The target was a DUF1918 domain-containing protein from an unclassified Amycolatopsis, and the sequence used may cover just one domain of it. The site was a stretch of beta strand and its neighbouring loops, against which a 92-residue minibinder laid a strand of its own. All structures and outcomes here were computed, and none was checked by experiment.

Target sequence: MHAQPGDWLVVKGVRLDLPEQRGRIVATGKPDGSPPFTVRWLADDRVTTVFPGSDAVVLTETEIAEQDRKERSRFERLRALRRAKRGAHDART

Starting binder: MRLIELLERAEVELVASSEDLTIYRLRFPHPDLGEITITIKDYPRRGPFNVEIDPPPGVDPAEVARAFGSDDAEFAEDVRRLVRELRRRLRQ

Co-folded model of the target and the binder:
Amino acid sequence: MHAQPGDWLVVKGVRLDLPEQRGRIVATGKPDGSPPFTVRWLADDRVTTVFPGSDAVVLTETEIAEQDRKERSRFERLRALRRAKRGAHDART
Amino acid sequence: MRLIELLERAEVELVASSEDLTIYRLRFPHPDLGEITITIKDYPRRGPFNVEIDPPPGVDPAEVARAFGSDDAEFAEDVRRLVRELRRRLRQ
């Protein structure tokens, strides 16, 4: 697993109902980009040293932006479906 | 100081345990860094382990990386030995 400063470490939640955790990789342990990573976590702003496991992936800034765009589109589709369902119900007499 | 040596000085907490994942938290006073918290996610069938090292506030992250990350083969062996010992304690 390799990273550059500015990449993101994304770690799966420990349970299905918990969100994934995202941390900004601010440094790598070696010049070739290999672990350990120095990570600033988005949720609580802590800075820790991480040797990543099988629960983690490295994403670039571009990949994070794409992931977020896809999630927004899915959310907007779900909102639109809920409004359409409510509108159909209200029109029924 | 090697990771396995720290186990003898650490307060160990079992945070969570299931068939697929066990989470240990170790707290110990590091001679150079102060009170360190290490969180280990043990995936018994899928490795590698996730190891997170959380120093006290104000400690330079580069010092933590140097203290624990200087030799990948040595660190990987120390993590395996540490996890084996933690698993042994859990069998109690």

In the starting model, Val51 and Ile53 on the binder's fourth strand made backbone hydrogen bonds with target Phe51 and Thr49. Binder Phe68 and Phe75 also lay against the target's Phe51 ring. Around that centre, binder Glu52 and Asp54 paired with target Arg46, binder Lys41, Tyr43 and Asn50 met target Asp55, and binder Leu21 and Ile23 rested on target Val14.

The first change to the binder was Leu82Val, and the predicted outcome for binding was an improvement. Neither residue at this position in the third helix kept up any contact with the target, so the interface offered no explanation. A smaller side chain may have altered how the helix settled within the binder. The swap was carried forward.

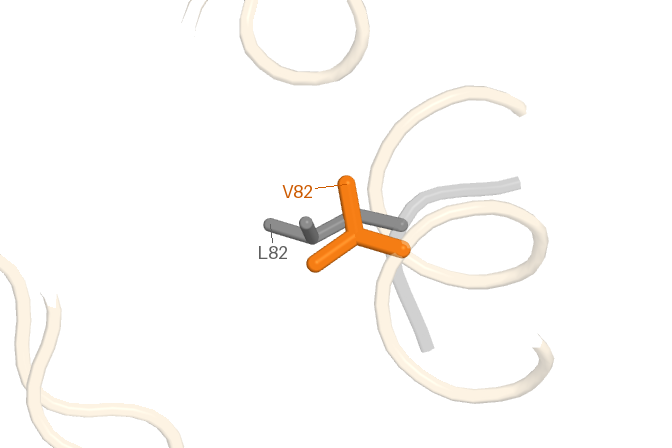
Binder Leu82Val, with no target residue near enough to draw; close-ups show the old side chain in gray, the new one in orange and target residues in blue. Throughout, dashed lines are the polar contacts of just the one model drawn; the discussion ignores those that don't recur across predictions.

Once Ile53Thr, Pro61Met, Gly69Arg and Phe75Val were introduced, the predicted interaction weakened greatly, and the set was dropped. Binder Ile53 had paired with target Thr49, Pro61 had rested on target Thr38 and Val47, Gly69 had grazed target Pro36 and Phe51, and Phe75 had leaned on that same ring. The variant could not be placed reliably, so its new contacts were unknown. Removing an aromatic and adding a bulky charge beside a nonpolar patch was a plausible cause.

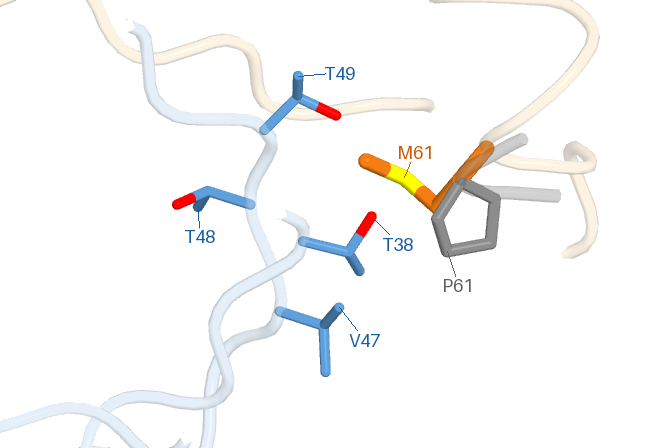
Binder Pro61Met with target Thr38, Val47, Thr48 and Thr49.

The model suggested that Leu21Tyr hindered recognition of the target. On the binder's second strand, tyrosine lay against target Val14 just as leucine had, so the contacts did not explain the loss. The larger, more polar ring found no extra partner, and leucine stayed.

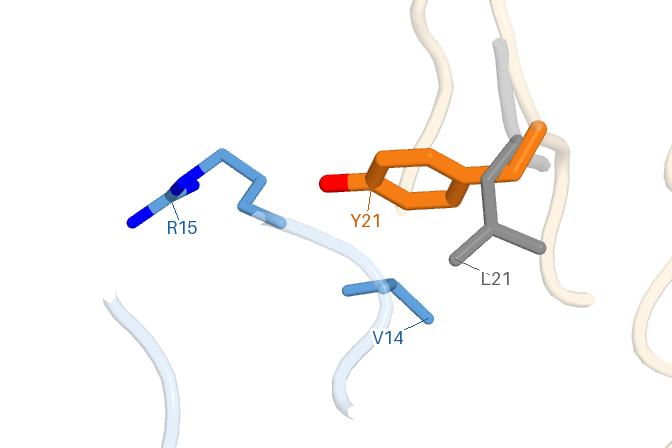
Binder Leu21Tyr with target Val14 and Arg15.

Against the target, the form with Ala16Phe, Ser17Val, Ile38Met and Asp72Leu was predicted to perform better than the running best. In the binder's third helix, Asp72 had formed a salt bridge with target Lys30, whereas Leu72 settled onto target Pro35 and Phe51. On the first strand, binder Phe16 gained a light touch on target Val14 and Arg15, while positions 17 and 38 had no lasting contact. Extra nonpolar cover may have outweighed the lost charge pair, though no swap was tested alone. All four were kept.

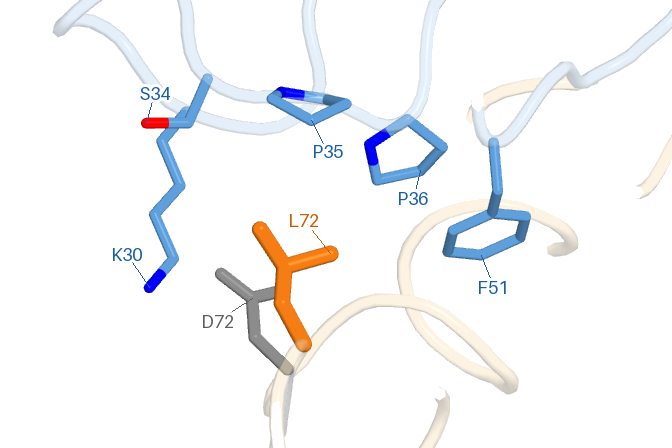
Binder Asp72Leu with target Lys30, Pro35, Pro36 and Phe51.

The variant with Leu7Val, Arg46Lys, Asn50Ser and Ala62Leu was modelled to engage the target more strongly than the running best did. Binder Arg46 had hydrogen-bonded to target Ser54 but sat near the like charge of target Lys12; lysine merely brushed the serine. Binder Ser50 gave up asparagine's hydrogen bond to target Asp55, Leu62 just reached target Ala27 and Thr38, and position 7 stayed out of contact. Binder Pro48, Pro61 and Val64 lost contacts too. Relief of charge repulsion might have helped, but so many losses made the gain hard to explain. This became the running best.

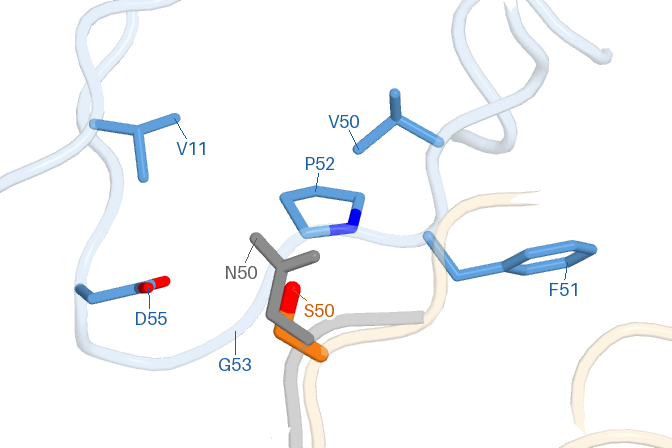
Binder Asn50Ser with target Phe51, Pro52, Gly53 and Asp55.

Next came Pro55His, Pro56Glu, Ser70Ala and Asp78Glu, and the computed outcome for binding was a decline. In the loop after the binder's fourth strand, Pro55 had skimmed target Val47 and Thr48. Histidine instead hydrogen-bonded to target Thr49, and other contacts formed nearby, but binder Pro61 left target Val47. The other swapped positions had no stable target partners. Replacing consecutive prolines may have loosened the loop. The set was discarded.

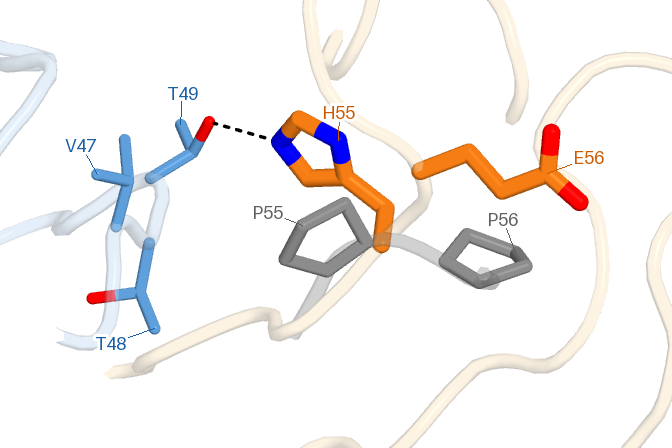
Binder Pro55His and Pro56Glu with target Val47, Thr48 and Thr49.

Once Pro55Trp was introduced alone, the modelled interaction weakened. Tryptophan lay on target Thr49 and hydrogen-bonded to it. Despite further gains elsewhere, binder Pro61 again came off target Val47, and binder Phe68 came off target Phe51. A large residue here seemed to make its own contacts at the expense of the second helix, and proline was retained.

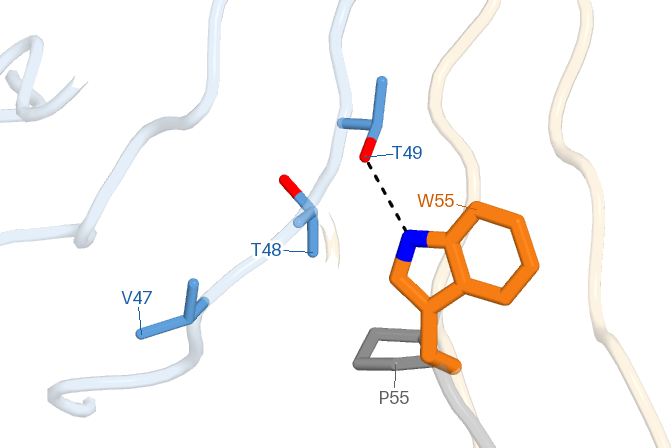
Binder Pro55Trp with target Val47, Thr48 and Thr49.

The model indicated that Phe68Leu hindered recognition of the target. Phenylalanine in the binder's second helix had pressed against target Phe51, which leucine hardly reached. New contacts from binder Ile53 and Pro61 did not make up for it. As a lone swap, this was good evidence that the position needed the reach or flat face of a ring beyond simple hydrophobicity. Phe68 stayed.

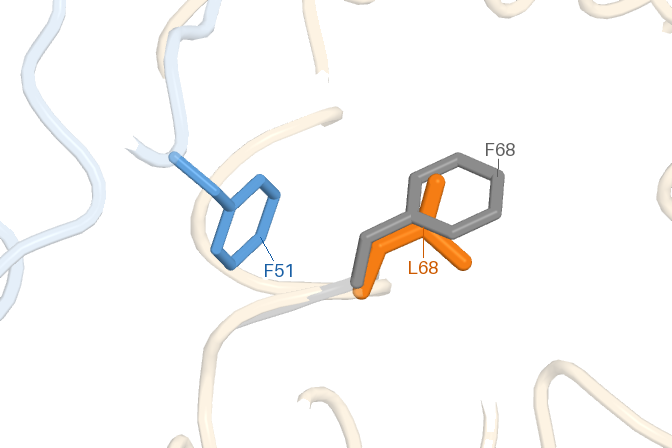
Binder Phe68Leu with target Phe51.

The form with Ile23Met, Gly47Pro, Phe49Met and Asp54Leu was predicted to perform about on a par with the running best. The first three binder positions had only glancing contacts before and after. Leu54 lost aspartate's salt bridge to target Arg46, while binder Pro48 regained a backbone hydrogen bond with target Ser54. Either that salt bridge was dispensable or the other changes offset its loss. None of the swaps was adopted.

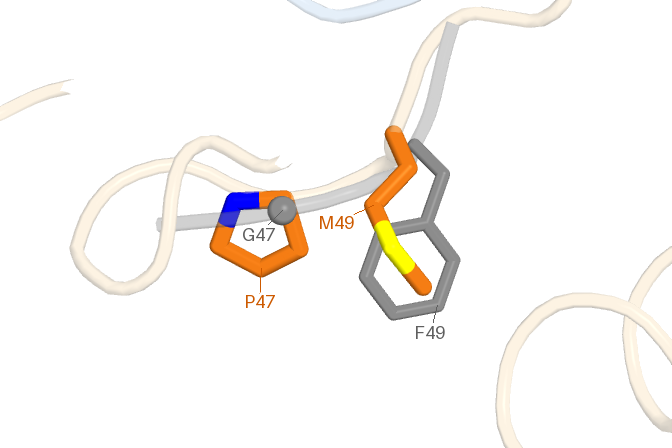
Binder Phe49Met and Gly47Pro, with no target residue near enough to draw.

The variant with Phe49Trp, Glu52Gln, Asp54Glu and Phe75Leu was computed to engage the target far less strongly than the running best did. Binder Glu52 had hydrogen-bonded to target Trp41 and Thr48 and formed a salt bridge with target Arg46. Neutral glutamine lost these links and simply rested on target Thr48 and Val50. Binder Glu54 preserved its salt bridge, Leu75 still met target Phe51, and Trp49 remained peripheral. That made position 52 the likeliest cause, without isolating it. The variant was dropped.

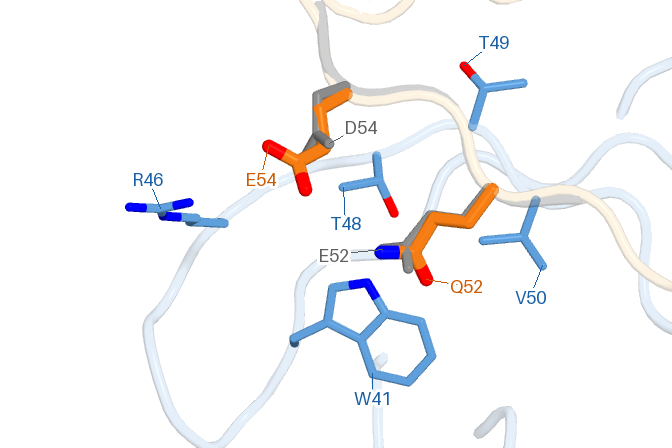
Binder Glu52Gln and Asp54Glu with target Trp41, Arg46, Thr48 and Val50.

The binder then received Leu21Phe, Lys41Trp, Phe49Leu and Glu52Pro, and predicted binding declined. Proline could supply none of binder Glu52's polar links. Binder Trp41 lay on target Val14 in place of lysine's salt bridge to target Asp55, and binder Tyr43 also left that aspartate. Binder Phe21 added contact with target Arg15, and Leu49 with target Asp55, but nonpolar groups were probably poor substitutes for matched charges and hydrogen bonds. Nothing was carried forward.

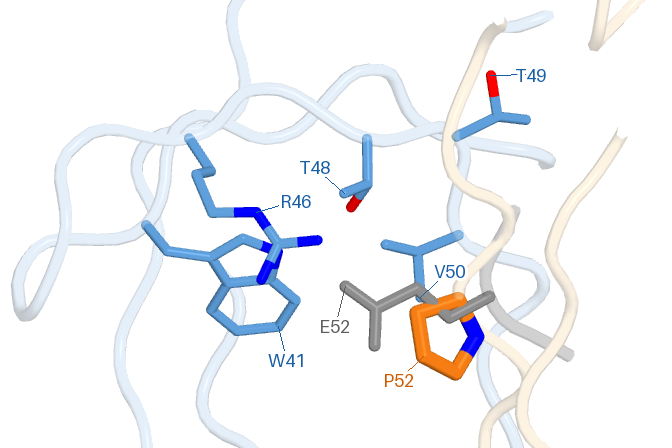
Binder Glu52Pro with target Trp41, Arg46, Thr48, Thr49 and Val50.

With Glu5Asp, Val17Ala, Pro55Ala and Ala67Val in place, the predicted interaction persisted essentially unaltered. Of these binder positions, only 55 had touched the target, and alanine gave up its faint contact with target Val47 and Thr48. Binder Ile53, Asp54 and Val64 gained some packing, to no net benefit. A small residue thus appeared tolerable at 55, pointing to bulk as the earlier problem. The running best stood.

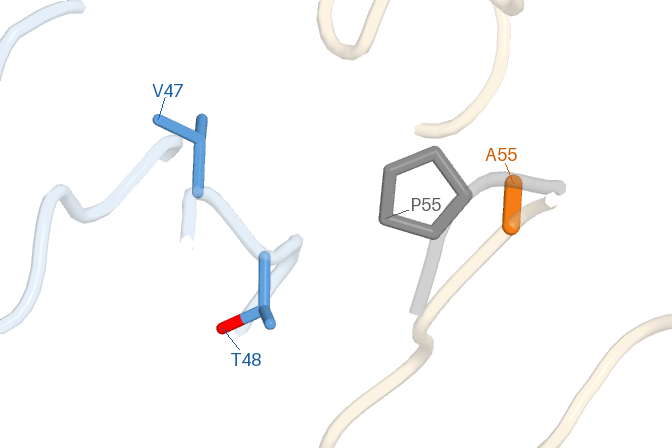
Binder Pro55Ala with target Val47 and Thr48.

The model suggested that Ala76Tyr did not appreciably affect recognition of the target. Alanine in the binder's third helix had made no lasting contact, whereas tyrosine reached target Phe51 and hydrogen-bonded to the backbone of target Pro52. The cost of fixing a large side chain in place may have cancelled the benefit. The swap was not kept.

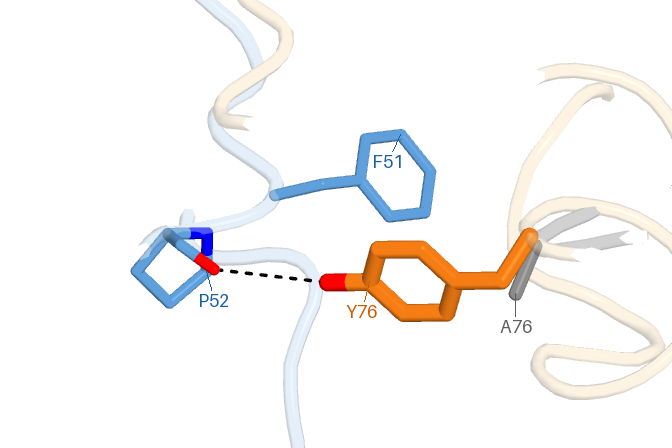
Binder Ala76Tyr with target Phe51 and Pro52.

Against the target, the form with Leu21Tyr, Lys46Ser, Asp54Ala and Val64Tyr was predicted to perform far worse than the running best. Binder Tyr21 hydrogen-bonded to the backbone of target Val14, and Tyr64 pressed on target Thr49, but Ser46 lost touch with target Ser54 and Ala54 could not pair with target Arg46. The binder also shifted as a whole, and its Phe68 and Leu72 left target Phe51. Added bulk may have levered it off that ring. The set was discarded.

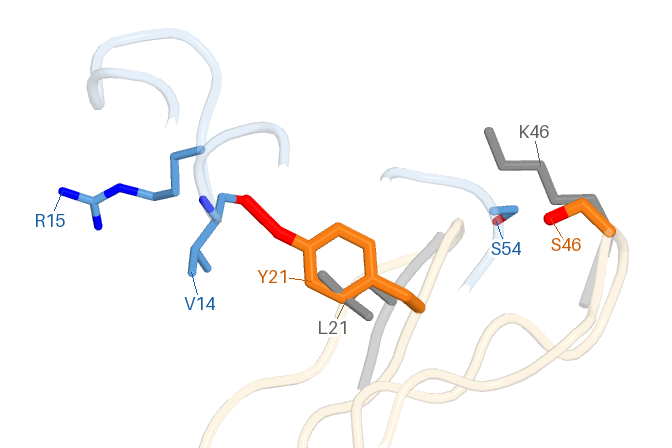
Binder Leu21Tyr and Lys46Ser with target Val14, Arg15 and Ser54.

The variant with Pro48Gln, Ser50Leu, Asp54Gln and Pro55Ile was expected to engage the target much less strongly than the running best did. Light contacts became closer ones: binder Gln48 hydrogen-bonded to target Ser54, Leu50 lay among target Val11, Val50, Pro52 and Asp55, and Ile55 covered target Val47 and Thr48. However, binder position 54 lost its salt bridge, and Pro61 left target Val47. Crowding, or a greasy side chain against the target's aspartate, could have been responsible. These swaps were also dropped.

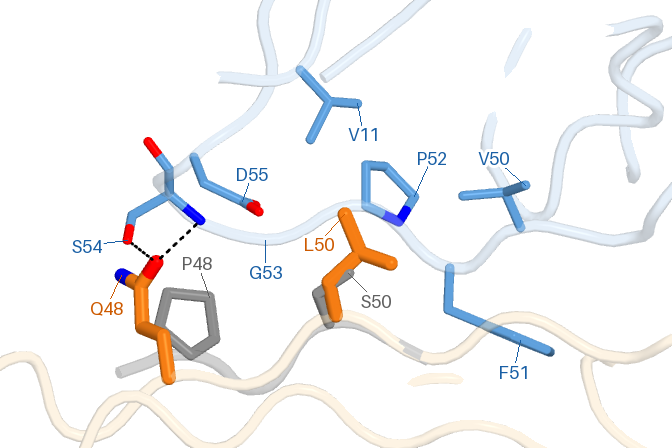
Binder Ser50Leu and Pro48Gln with target Val11, Val50, Pro52, Ser54 and Asp55.

Another variant combined Val51Trp, Glu52Thr, Gly69Leu and Leu72Ile, and the modelled outcome for binding was a decline. Binder Trp51 kept the backbone pairing and, like Leu69, lay on target Pro36. Yet binder Ile72 turned to target Lys30, Phe68 and Phe75 both lost target Phe51, and Thr52 lacked glutamate's polar links. Tryptophan may have displaced its aromatic neighbours, though that could not be separated from the loss at 52. The running best was unchanged.

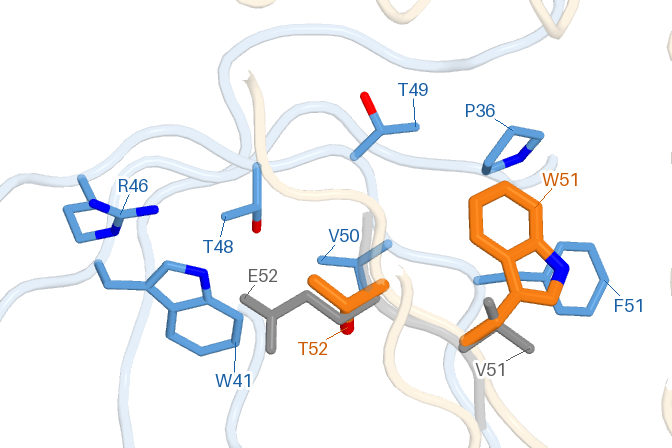
Binder Glu52Thr and Val51Trp with target Pro36, Trp41, Arg46, Thr48 and Phe51.

Once Leu21Val, Tyr43Gln, Val51Trp and Phe75Met were introduced, the computed interaction weakened. The shorter binder Val21 scarcely reached target Val14, and Gln43 stayed beside target Asp55 without tyrosine's hydrogen bond. Binder Trp51 again held the strand pairing while Phe68 lost target Phe51, and Met75 had no stable contact. The damage was probably spread across the site, and none of the swaps was kept.

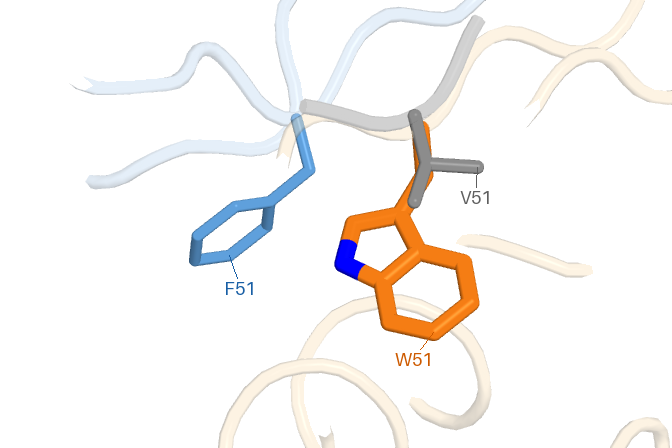
Binder Val51Trp with target Phe51.

According to the model, Ile4Met left recognition of the target about the same. Neither side chain at this position in the binder's first helix held a target contact, which fitted a neutral exchange between nonpolar residues. Isoleucine stayed.

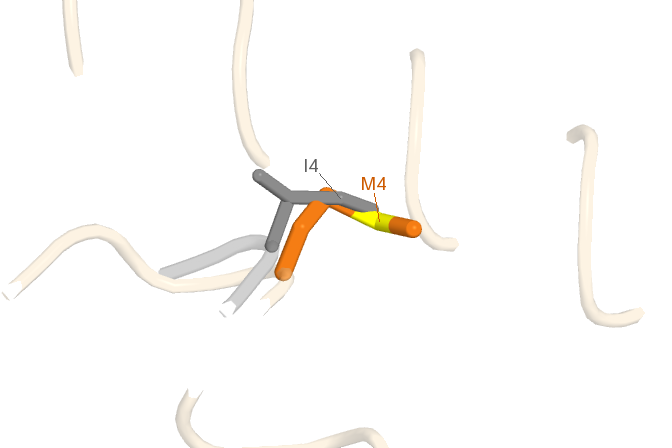
Binder Ile4Met, with no target residue near enough to draw.

The form with Phe16Pro, Tyr43Ala, Val51Ala and Ile53Val was predicted to perform far worse than the running best. In that design, binder Phe16 lay firmly on target Val14 and Arg15, and Tyr43 hydrogen-bonded to target Asp55. Their replacements did neither, and proline may also have disturbed the binder's first strand. Binder Ala51 and Val53 kept their backbone bonds to target Phe51 and Thr49, suggesting that strand pairing alone was insufficient. The set was dropped.

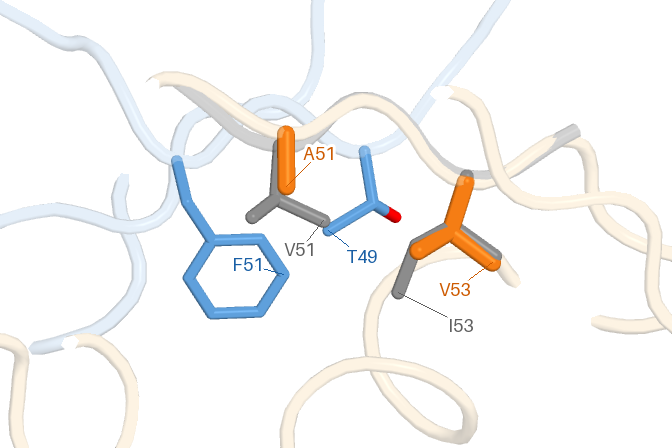
Binder Val51Ala and Ile53Val with target Thr49 and Phe51.

The best design overall was the fifth variant, which had accumulated Leu7Val, Ala16Phe, Ser17Val, Ile38Met, Arg46Lys, Asn50Ser, Ala62Leu, Asp72Leu and Leu82Val. It was predicted to bind far better than the start, with a confidently modelled interface.

Final binder: MRLIELVERAEVELVFVSEDLTIYRLRFPHPDLGEITMTIKDYPRKGPFSVEIDPPPGVDPLEVARAFGSDLAEFAEDVRRVVRELRRRLRQ

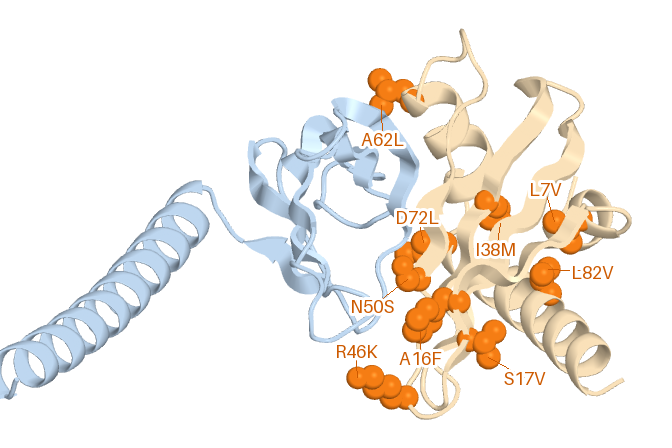
The whole final complex, with the target pale blue, the binder pale orange and side chains that differ from the start shown as orange spheres.

For this target, the predictions favored a binder strand paired through Val51 and Ile53 with target Phe51 and Thr49, and a nonpolar cluster of binder Val51, Phe68, Leu72 and Phe75 around the target's Phe51 ring. The case for an aromatic at 68 was the most direct. On the polar flanks, they favored binder Glu52 facing target Trp41, Arg46 and Thr48, and positive Lys41 and hydrogen-bonding Tyr43 facing target Asp55, although that evidence came from combined swaps. Binder Asp54 added a salt bridge that one variant lost without evident cost. Nonpolar binder Phe16 and Leu21 covered target Val14, and Pro61 covered target Val47.

The predictions argued against bulky residues at binder positions 51 and 55, tyrosine at 21, removing the charge at 52, and shrinking the aromatics at 16, 43, 68 and 75. New contacts at the edges generally did not pay when they came with looser packing around target Phe51 or Val47.